# Side-chain substitutions in a minibinder against a Ruegeria NYN domain protein

The binder covers a patch of strands, helices and loops on its target, an RNase NYN domain-containing protein from Ruegeria. The strands offer mostly nonpolar side chains, while the helices and loops mix nonpolar surface with charged groups. Every structure and binding outcome here is predicted from a modelled interface rather than measured.

Target sequence: MASAILFVRAWFRWRRANTWIIVDGSNVMHWKEGTPDLGTLKKVLETLKQAGFKPGVMFDANVGYKVEGHYMNDRTLSRALGLRAKQVMVAPKGTPADPLILQAARDSKARIVTNDRFRDWVDEFPDVLNADRLVKGGFRKDQLWFSL

Starting binder, 94 residues: DDNDPTVEGFFARLKHVIRAAEEFFRRRLRKFDRRHGDGSTPEGRRKRRAFDRKFERATSDLFYYFLRVHRGPRLSREEIRAFALDHLYEAYAQ

The two are predicted to dock like this:
């Protein structure tokens, strides 16, 4: 089994390209004990930036209600996350975020940080979902880990 | 700008679709409120919620259709606006 150090070294090699990565914000914000938390997401984003990635974050429209009890737009979310507003996208109310995430990955040839398998979208995005584009992760004893 | 292949370029194109839909919705909402009054009555509130649901469905359908256009992620701002307005007019012409 590969060590966490070997895992991190693989990510540093990819960092040389200064590559964009898509973050499934509504999924990743639950990575610590299933609790919706922008602080959890911010820690993941900071780790990705330190590894040399440029993160773009997609949310569904319910994110503000889940974390603060009211709607939050991309400008408010980007300030909370230490990102530029252009790095954040909030799906319109009533629109699922998943196909927007998958199309963004297709269009920009970026990988996706999420634990969602997107099972409902396999027929429409086989090129993304059959490729090794998904980066899983989580927290183990407060330590962030990613799969490669 | 319209040909930016990055993640933020894609987000910018999607946000332009959202902006067009919001402009269309605002105009329709103002016309709706003048015809049916504000939300001061239970009937007015129910009609407003039904209006909002129709708009949400039309916007969702617009994004779904936009995603299915295989060469469409790189549309110009003018093409995106025209596409969005045509779709919303069709949805609300019923």
């Amino acid at each position: 089994m590969a060590s966490a150090i070997l895992f991190v070294r693989a990510w540093f090699r990819w960092r040389r390209a200064n590559t964009w990565i898509i973050v499934d914000g509504s999924n990743v914000m639950h990575w610590k004990e299933g609790t919706p938390d922008l602080g959890t997401l911010k820690k993941v984003l900071e780790t990705l930036k330190q590894a040399g990635f440029k993160p773009g974050v997609m949310f569904d429209a319910n994110v503000g209600y889940k974390v603060e009890g009211h709607y939050m737009n991309d400008r408010t979310l980007s300030r909370a996350l230490g990102l530029r507003a252009k790095q954040v996208m909030v799906a319109p109310k009533g629109t699922p975020a998943d196909p927007l995430i998958l199309q963004a990955a297709r269009d920009s040839k970026a990988r996706i940080v999420t634990n969602d398998r997107f099972r409902d979208w396999v027929d429409e995005f086989p090129d993304v979902l059959n490729a090794d584009r998904l980066v899983k992760g989580g927290f183990r004893k407060d330590q962030l880990w990613f799969s490669l | 700008d319209d040909n930016d292949p990055t993640v933020e370029g894609f987000f910018a194109r999607l946000k332009h679709v959202i902006r067009a839909a919001e402009e269309f919705f605002r105009r329709r909402l103002r016309k709706f409120d003048r015809r049916h009054g504000d939300g001061s009555t239970p009937e007015g509130r129910r009609k407003r919620r039904a209006f909002d649901r129709k708009f949400e469905r039309a916007t969702s359908d617009l994004f779904y259709y936009f995603l299915r256009v295989h060469r469409g992620p790189r549309l110009s701002r003018e093409e995106i606006r025209a596409f969005a307005l045509d779709h919303l007019y069709e949805a609300y012409a019923q």

On the binder's first helix, V7 rests against target W20 and I22, F10 against the target helix bearing Q103 and A104, and F11 across the strands around target M58 and M89. On its second helix, F63 meets target P92 and T95, and L67 meets target P99, L100 and Q103. All substitutions are in the binder, and each variant is built on, and compared with, the best design so far.

## 1. V7Y/S60R

V7Y/S60R is predicted to strengthen binding. The tyrosine keeps valine's contacts with target W20 and I22, extends to Q87, and hydrogen bonds to the backbone of K54, P55 and G56. Binder position 60 only grazes target G94 and T95, whether serine or arginine. The new contacts center on the tyrosine, but neither substitution is tested alone. Both carry forward.

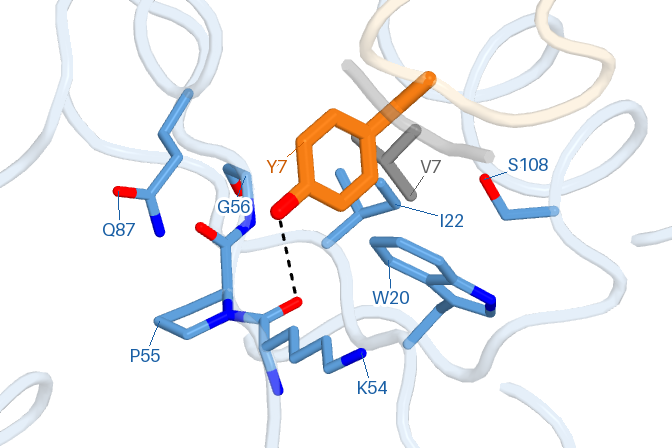
V7Y, with the old side chain in gray, the new one in orange, and target residues including W20, I22 and G56 in blue. Here and below, any dashes link polar atoms that lie close in one sampled model; a bond that most other predictions lack is treated as absent in the text.

## 2. F11Y/E56W/H70K

The calculation strongly disfavors F11Y/E56W/H70K. Beforehand, binder F11 lies against target M58 and M89, binder E56 forms a salt bridge with target K93, and binder H70 hydrogen bonds to target D107. The variant cannot be placed reliably on the target, so its contacts offer no explanation.

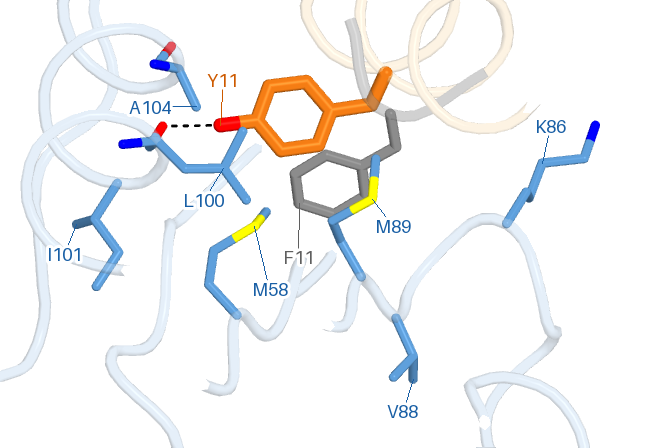
F11Y among target M58, V88, M89, L100 and A104.

## 3. Y7A/F11I/R19Y

With Y7A/F11I/R19Y, the modelled interface deteriorates sharply. Alanine reaches only target W20. Isoleucine still touches target M58 and M89 but loses V57 and V88, and binder position 19 has no lasting contact in either form. Shrinking two side chains that cover the strands probably leaves this nonpolar surface poorly filled.

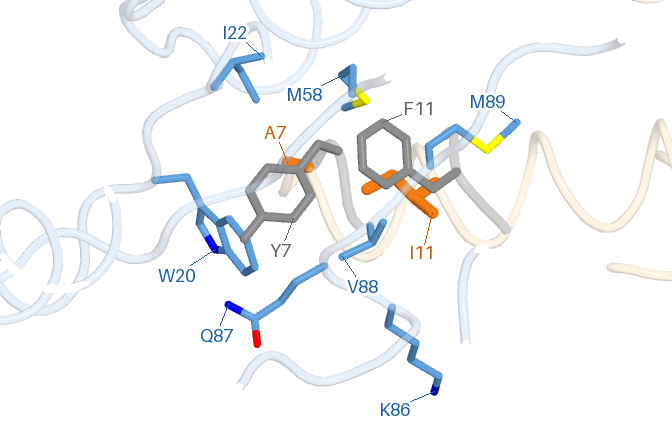
Y7A and F11I beside target W20, I22, M58 and M89.

## 4. Y7V/F10A

Y7V/F10A is predicted to weaken binding. Valine retains target W20 and I22 but gives up the tyrosine's hydrogen bonds. Alanine touches target A104 and D107, where phenylalanine touched L100, Q103 and A104, and binder H70 loses its hydrogen bond to target D107. The cost cannot be assigned to either substitution.

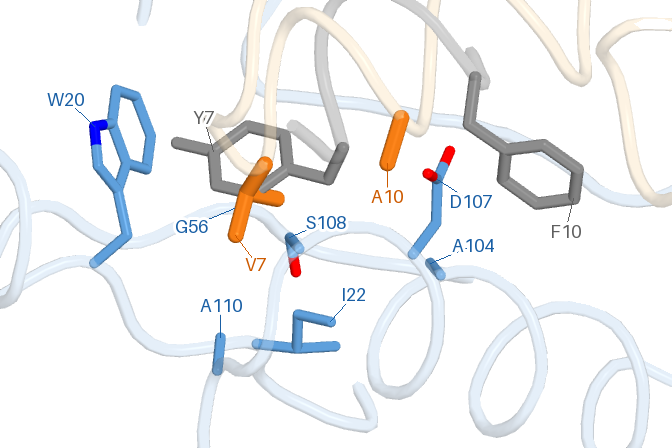
Y7V and F10A with target W20, I22, A104 and D107.

## 5. Y7Q

Y7Q is heavily disfavored by the calculation. No trustworthy bound arrangement emerges to compare with the tyrosine's contacts. Since this is the only change, a reasonable inference is that a flexible, polar amide is a poor partner for target W20 and I22.

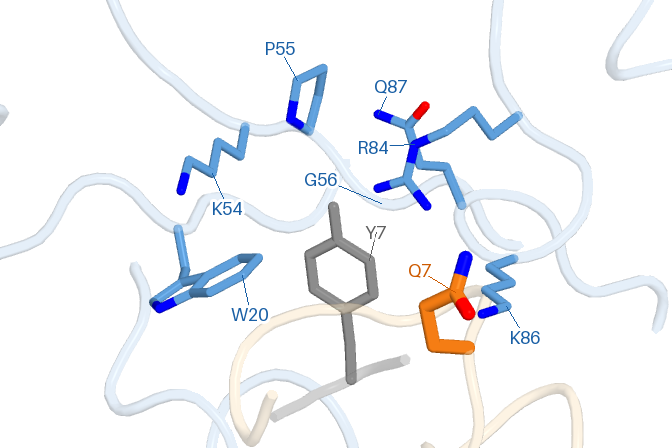
Y7Q, laid onto the earlier design's pose, near target W20, K54, P55 and G56.

## 6. F11M/Y64L

For F11M/Y64L, much weaker binding is predicted. Methionine keeps target M58 and M89 but lets go of V57, Q87 and V88, suggesting that a slender chain cannot cover what a flat ring does. Leucine meanwhile trades the tyrosine's contacts with target P96 and W121 for P99, which may also contribute.

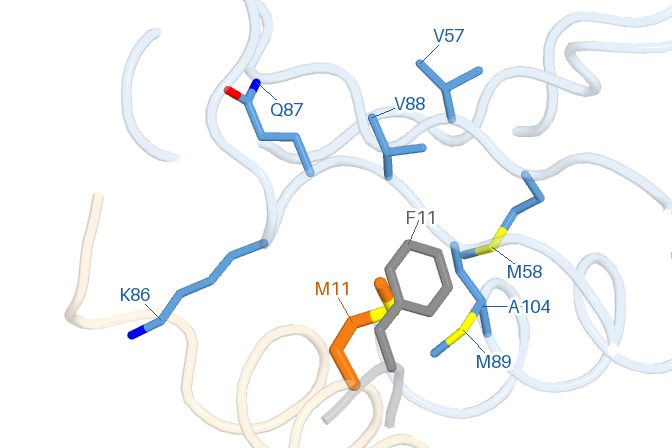
F11M facing target V57, M58, Q87, V88 and M89.

## 7. L67R

The modelled interface deteriorates greatly with L67R. Arginine forms a salt bridge with target E124 but abandons leucine's packing against P99, L100 and Q103, and binder Y64 leaves target P96. In this setting, the charge pair apparently does not repay the lost packing.

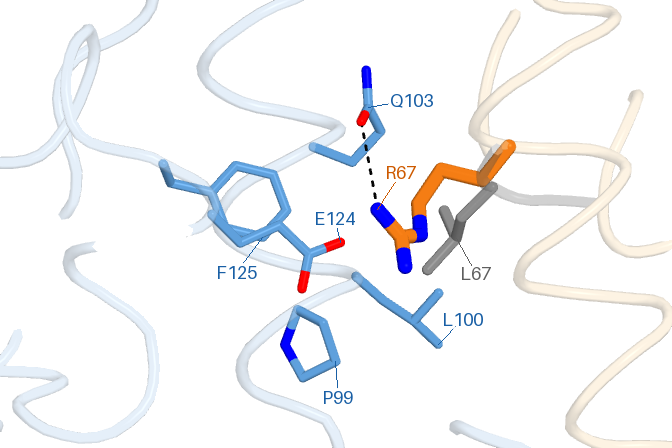
L67R near target P99, L100, Q103 and E124.

## 8. Y7V/I18Q/L67R

The modelled interface improves with Y7V/I18Q/L67R. Arginine again pairs with target E124, but now also lies against P99, Q103 and F125. Glutamine settles on target P92, which isoleucine only brushed. Valine keeps target W20 and I22 without the tyrosine's hydrogen bonds, and binder F11 regains target G56.

L67R alone is strongly disfavored, so its setting matters. Arginine may suit this site when it packs as well as pairing its charge, although no single substitution can take the credit. All three carry forward.

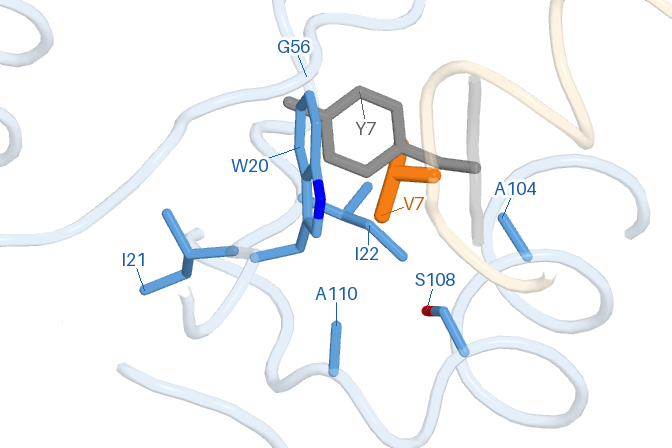
Y7V beside target W20, I22 and G56.

## 9. E56D/R67S

The calculation disfavors E56D/R67S. Aspartate, one carbon shorter than glutamate, still touches target K93 but no longer forms the salt bridge. Serine contacts target Q103 while losing P99, F125 and the pairing with E124. Both side chains seem to lack the necessary reach, and a new salt bridge from binder R13 to target D107 does not make up the difference.

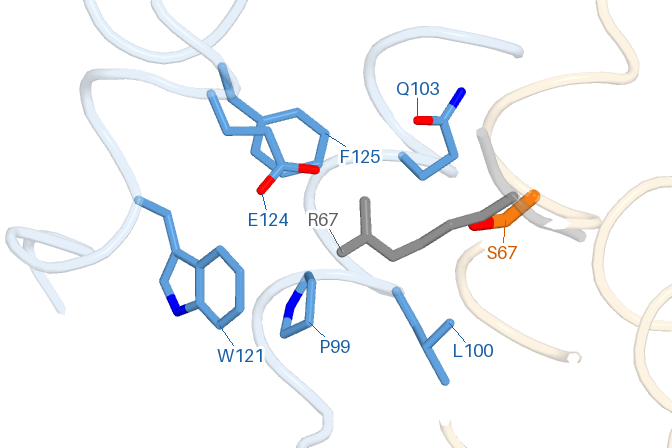
R67S with target P99, Q103, E124 and F125.

## 10. K15L/Q18R

K15L/Q18R is predicted to weaken binding substantially. Lysine forms a salt bridge with target D74 and hydrogen bonds to the backbone of A85 and V88, none of which a leucine side chain can do. The new arginine takes over target D74 and bonds to the backbone of V90, yet this appears to be no adequate replacement.

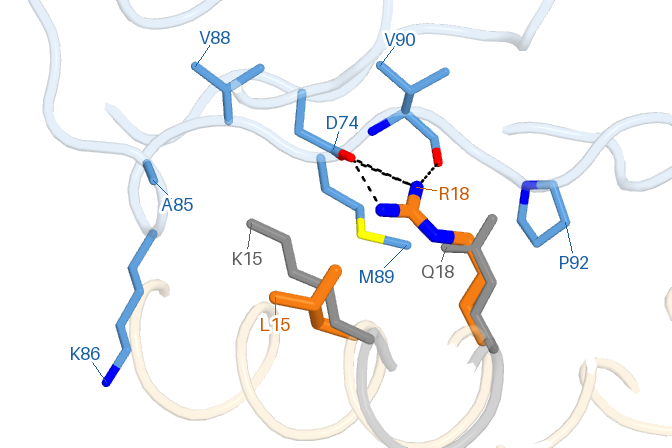
K15L and Q18R near target D74, A85, V88 and V90.

## 11. F10D

Under F10D, the modelled interface deteriorates. Aspartate keeps target A104, loses Q103, and brings a negative charge close to target D107. Repulsion between the two carboxylates is a likely cause.

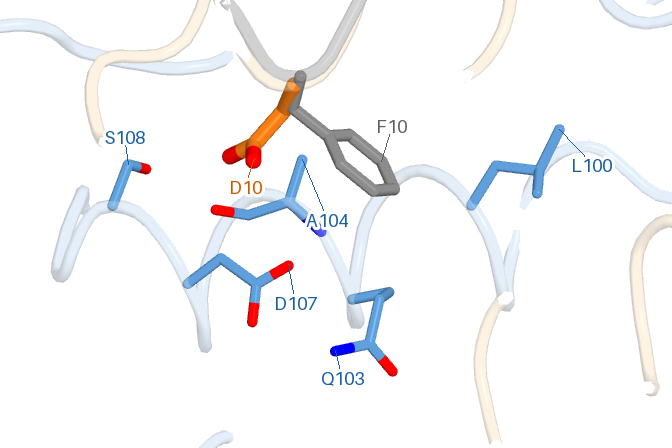
F10D opposite target Q103, A104 and D107.

## 12. F10Y/F11N

F10Y/F11N is strongly disfavored by the calculation. Tyrosine preserves contact with target Q103 and A104, adding M58 and a hydrogen bond to the backbone of L100. Asparagine bonds to the backbone of target K86 but surrenders all of phenylalanine's packing across the strands. That loss plausibly dominates, though the substitutions are not separated.

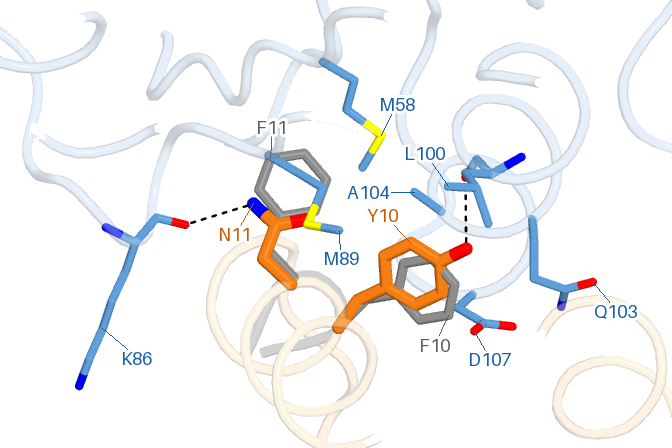
F11N and F10Y among target M58, K86, M89, L100 and Q103.

## 13. F10A

The calculation favors F10A. Alanine touches target A104 and D107 in place of Q103 and A104. Around it, binder F11 extends to target A104, binder R13 forms a salt bridge with target D107, and binder E8 gains target Q87.

A small, neutral side chain may let its neighbors settle closer without aspartate's repulsion. The same substitution is part of disfavored variant 4, but there it accompanies the removal of binder Y7 in a different background. F10A carries forward.

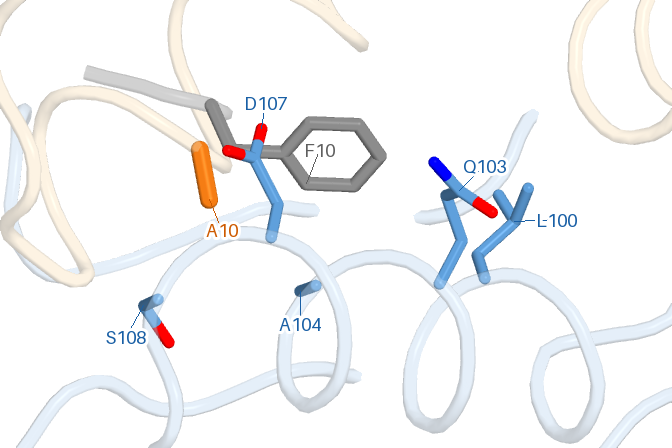
F10A opposite target Q103, A104 and D107.

## 14. E8F/L14F

With E8F/L14F, predicted binding falls steeply. The binder shifts, and its F8 occupies the patch around target M58 and M89 that binder F11 held, while F11 moves toward target L100 and Q103. The glutamate's salt bridge with target R84 is gone, and binder position 14 exchanges target L100 for P92. An added aromatic ring seems able to compete for an occupied site and displace the helix.

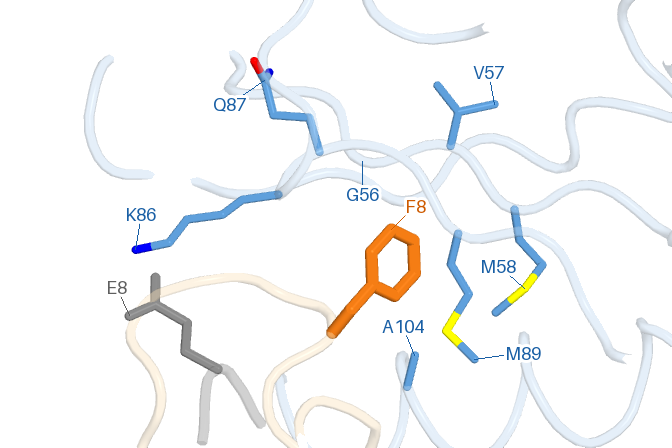
E8F, with the old binder laid onto the new pose, near target G56, M58, Q87 and M89.

## 15. L14K/E56W/R67E

L14K/E56W/R67E makes the modelled interface deteriorate markedly. Lysine keeps leucine's contacts but places a charge against nonpolar target M89 and L100. Tryptophan touches target P92 and K93 without the former salt bridge. Glutamate loses the pairing with target E124 and sits near the like-charged D107, whose salt bridge with binder R13 also disappears. Any of these changes could contribute.

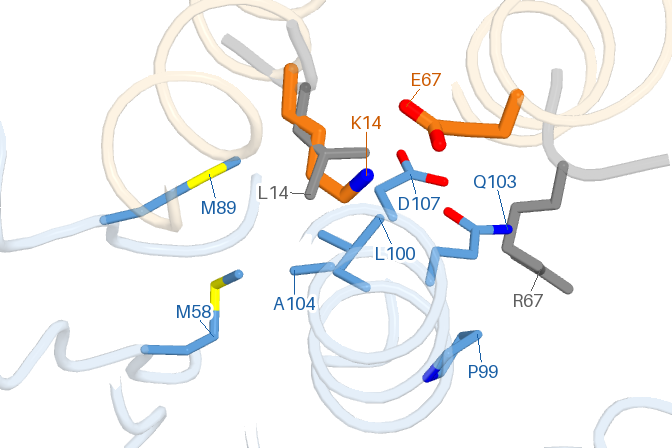
L14K and R67E with target M89, L100, Q103 and D107.

## The resulting design

The best design overall is variant 13, which differs from the start by F10A/I18Q/S60R/L67R, with valine restored at binder position 7. Its interface is modelled with confidence, and it is predicted to bind far more strongly than the starting design.

Final sequence: DDNDPTVEGAFARLKHVQRAAEEFFRRRLRKFDRRHGDGSTPEGRRKRRAFDRKFERATRDLFYYFRRVHRGPRLSREEIRAFALDHLYEAYAQ

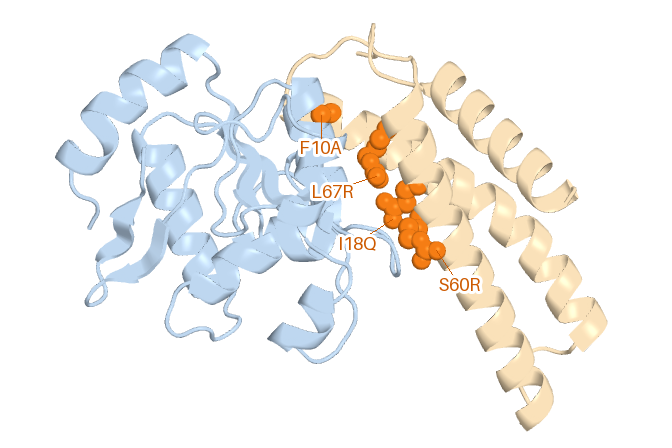
The whole final complex, with the target in pale blue, the binder in pale orange, and side chains that differ from the start as orange spheres.

## What this target wants from a binder

The predictions favor a nonpolar center on the binder's first helix: F11 across the strands around target M58 and M89, L14 against target M89 and L100, and valine or tyrosine at position 7 against target W20 and I22. Every variant replacing binder F11 is strongly disfavored, although each carries other substitutions too. In the later background, binder position 10 does better with alanine than with phenylalanine or aspartate.

Around this center, the favored design matches charges, pairing binder E8, R13, K15, E56 and R67 with target R84, D107, D74, K93 and E124, respectively. Binder K15 also bonds to the target backbone. Binder R67 is favored in company with V7 and Q18, where it packs against the target as well as forming its salt bridge.

The predictions argue against glutamine at binder position 7 and an acidic side chain near target D107. With less certainty, because the substitutions come in groups, they also discourage breaking the surrounding salt bridges, placing a charge at binder position 14, or adding an aromatic ring that competes with binder F11.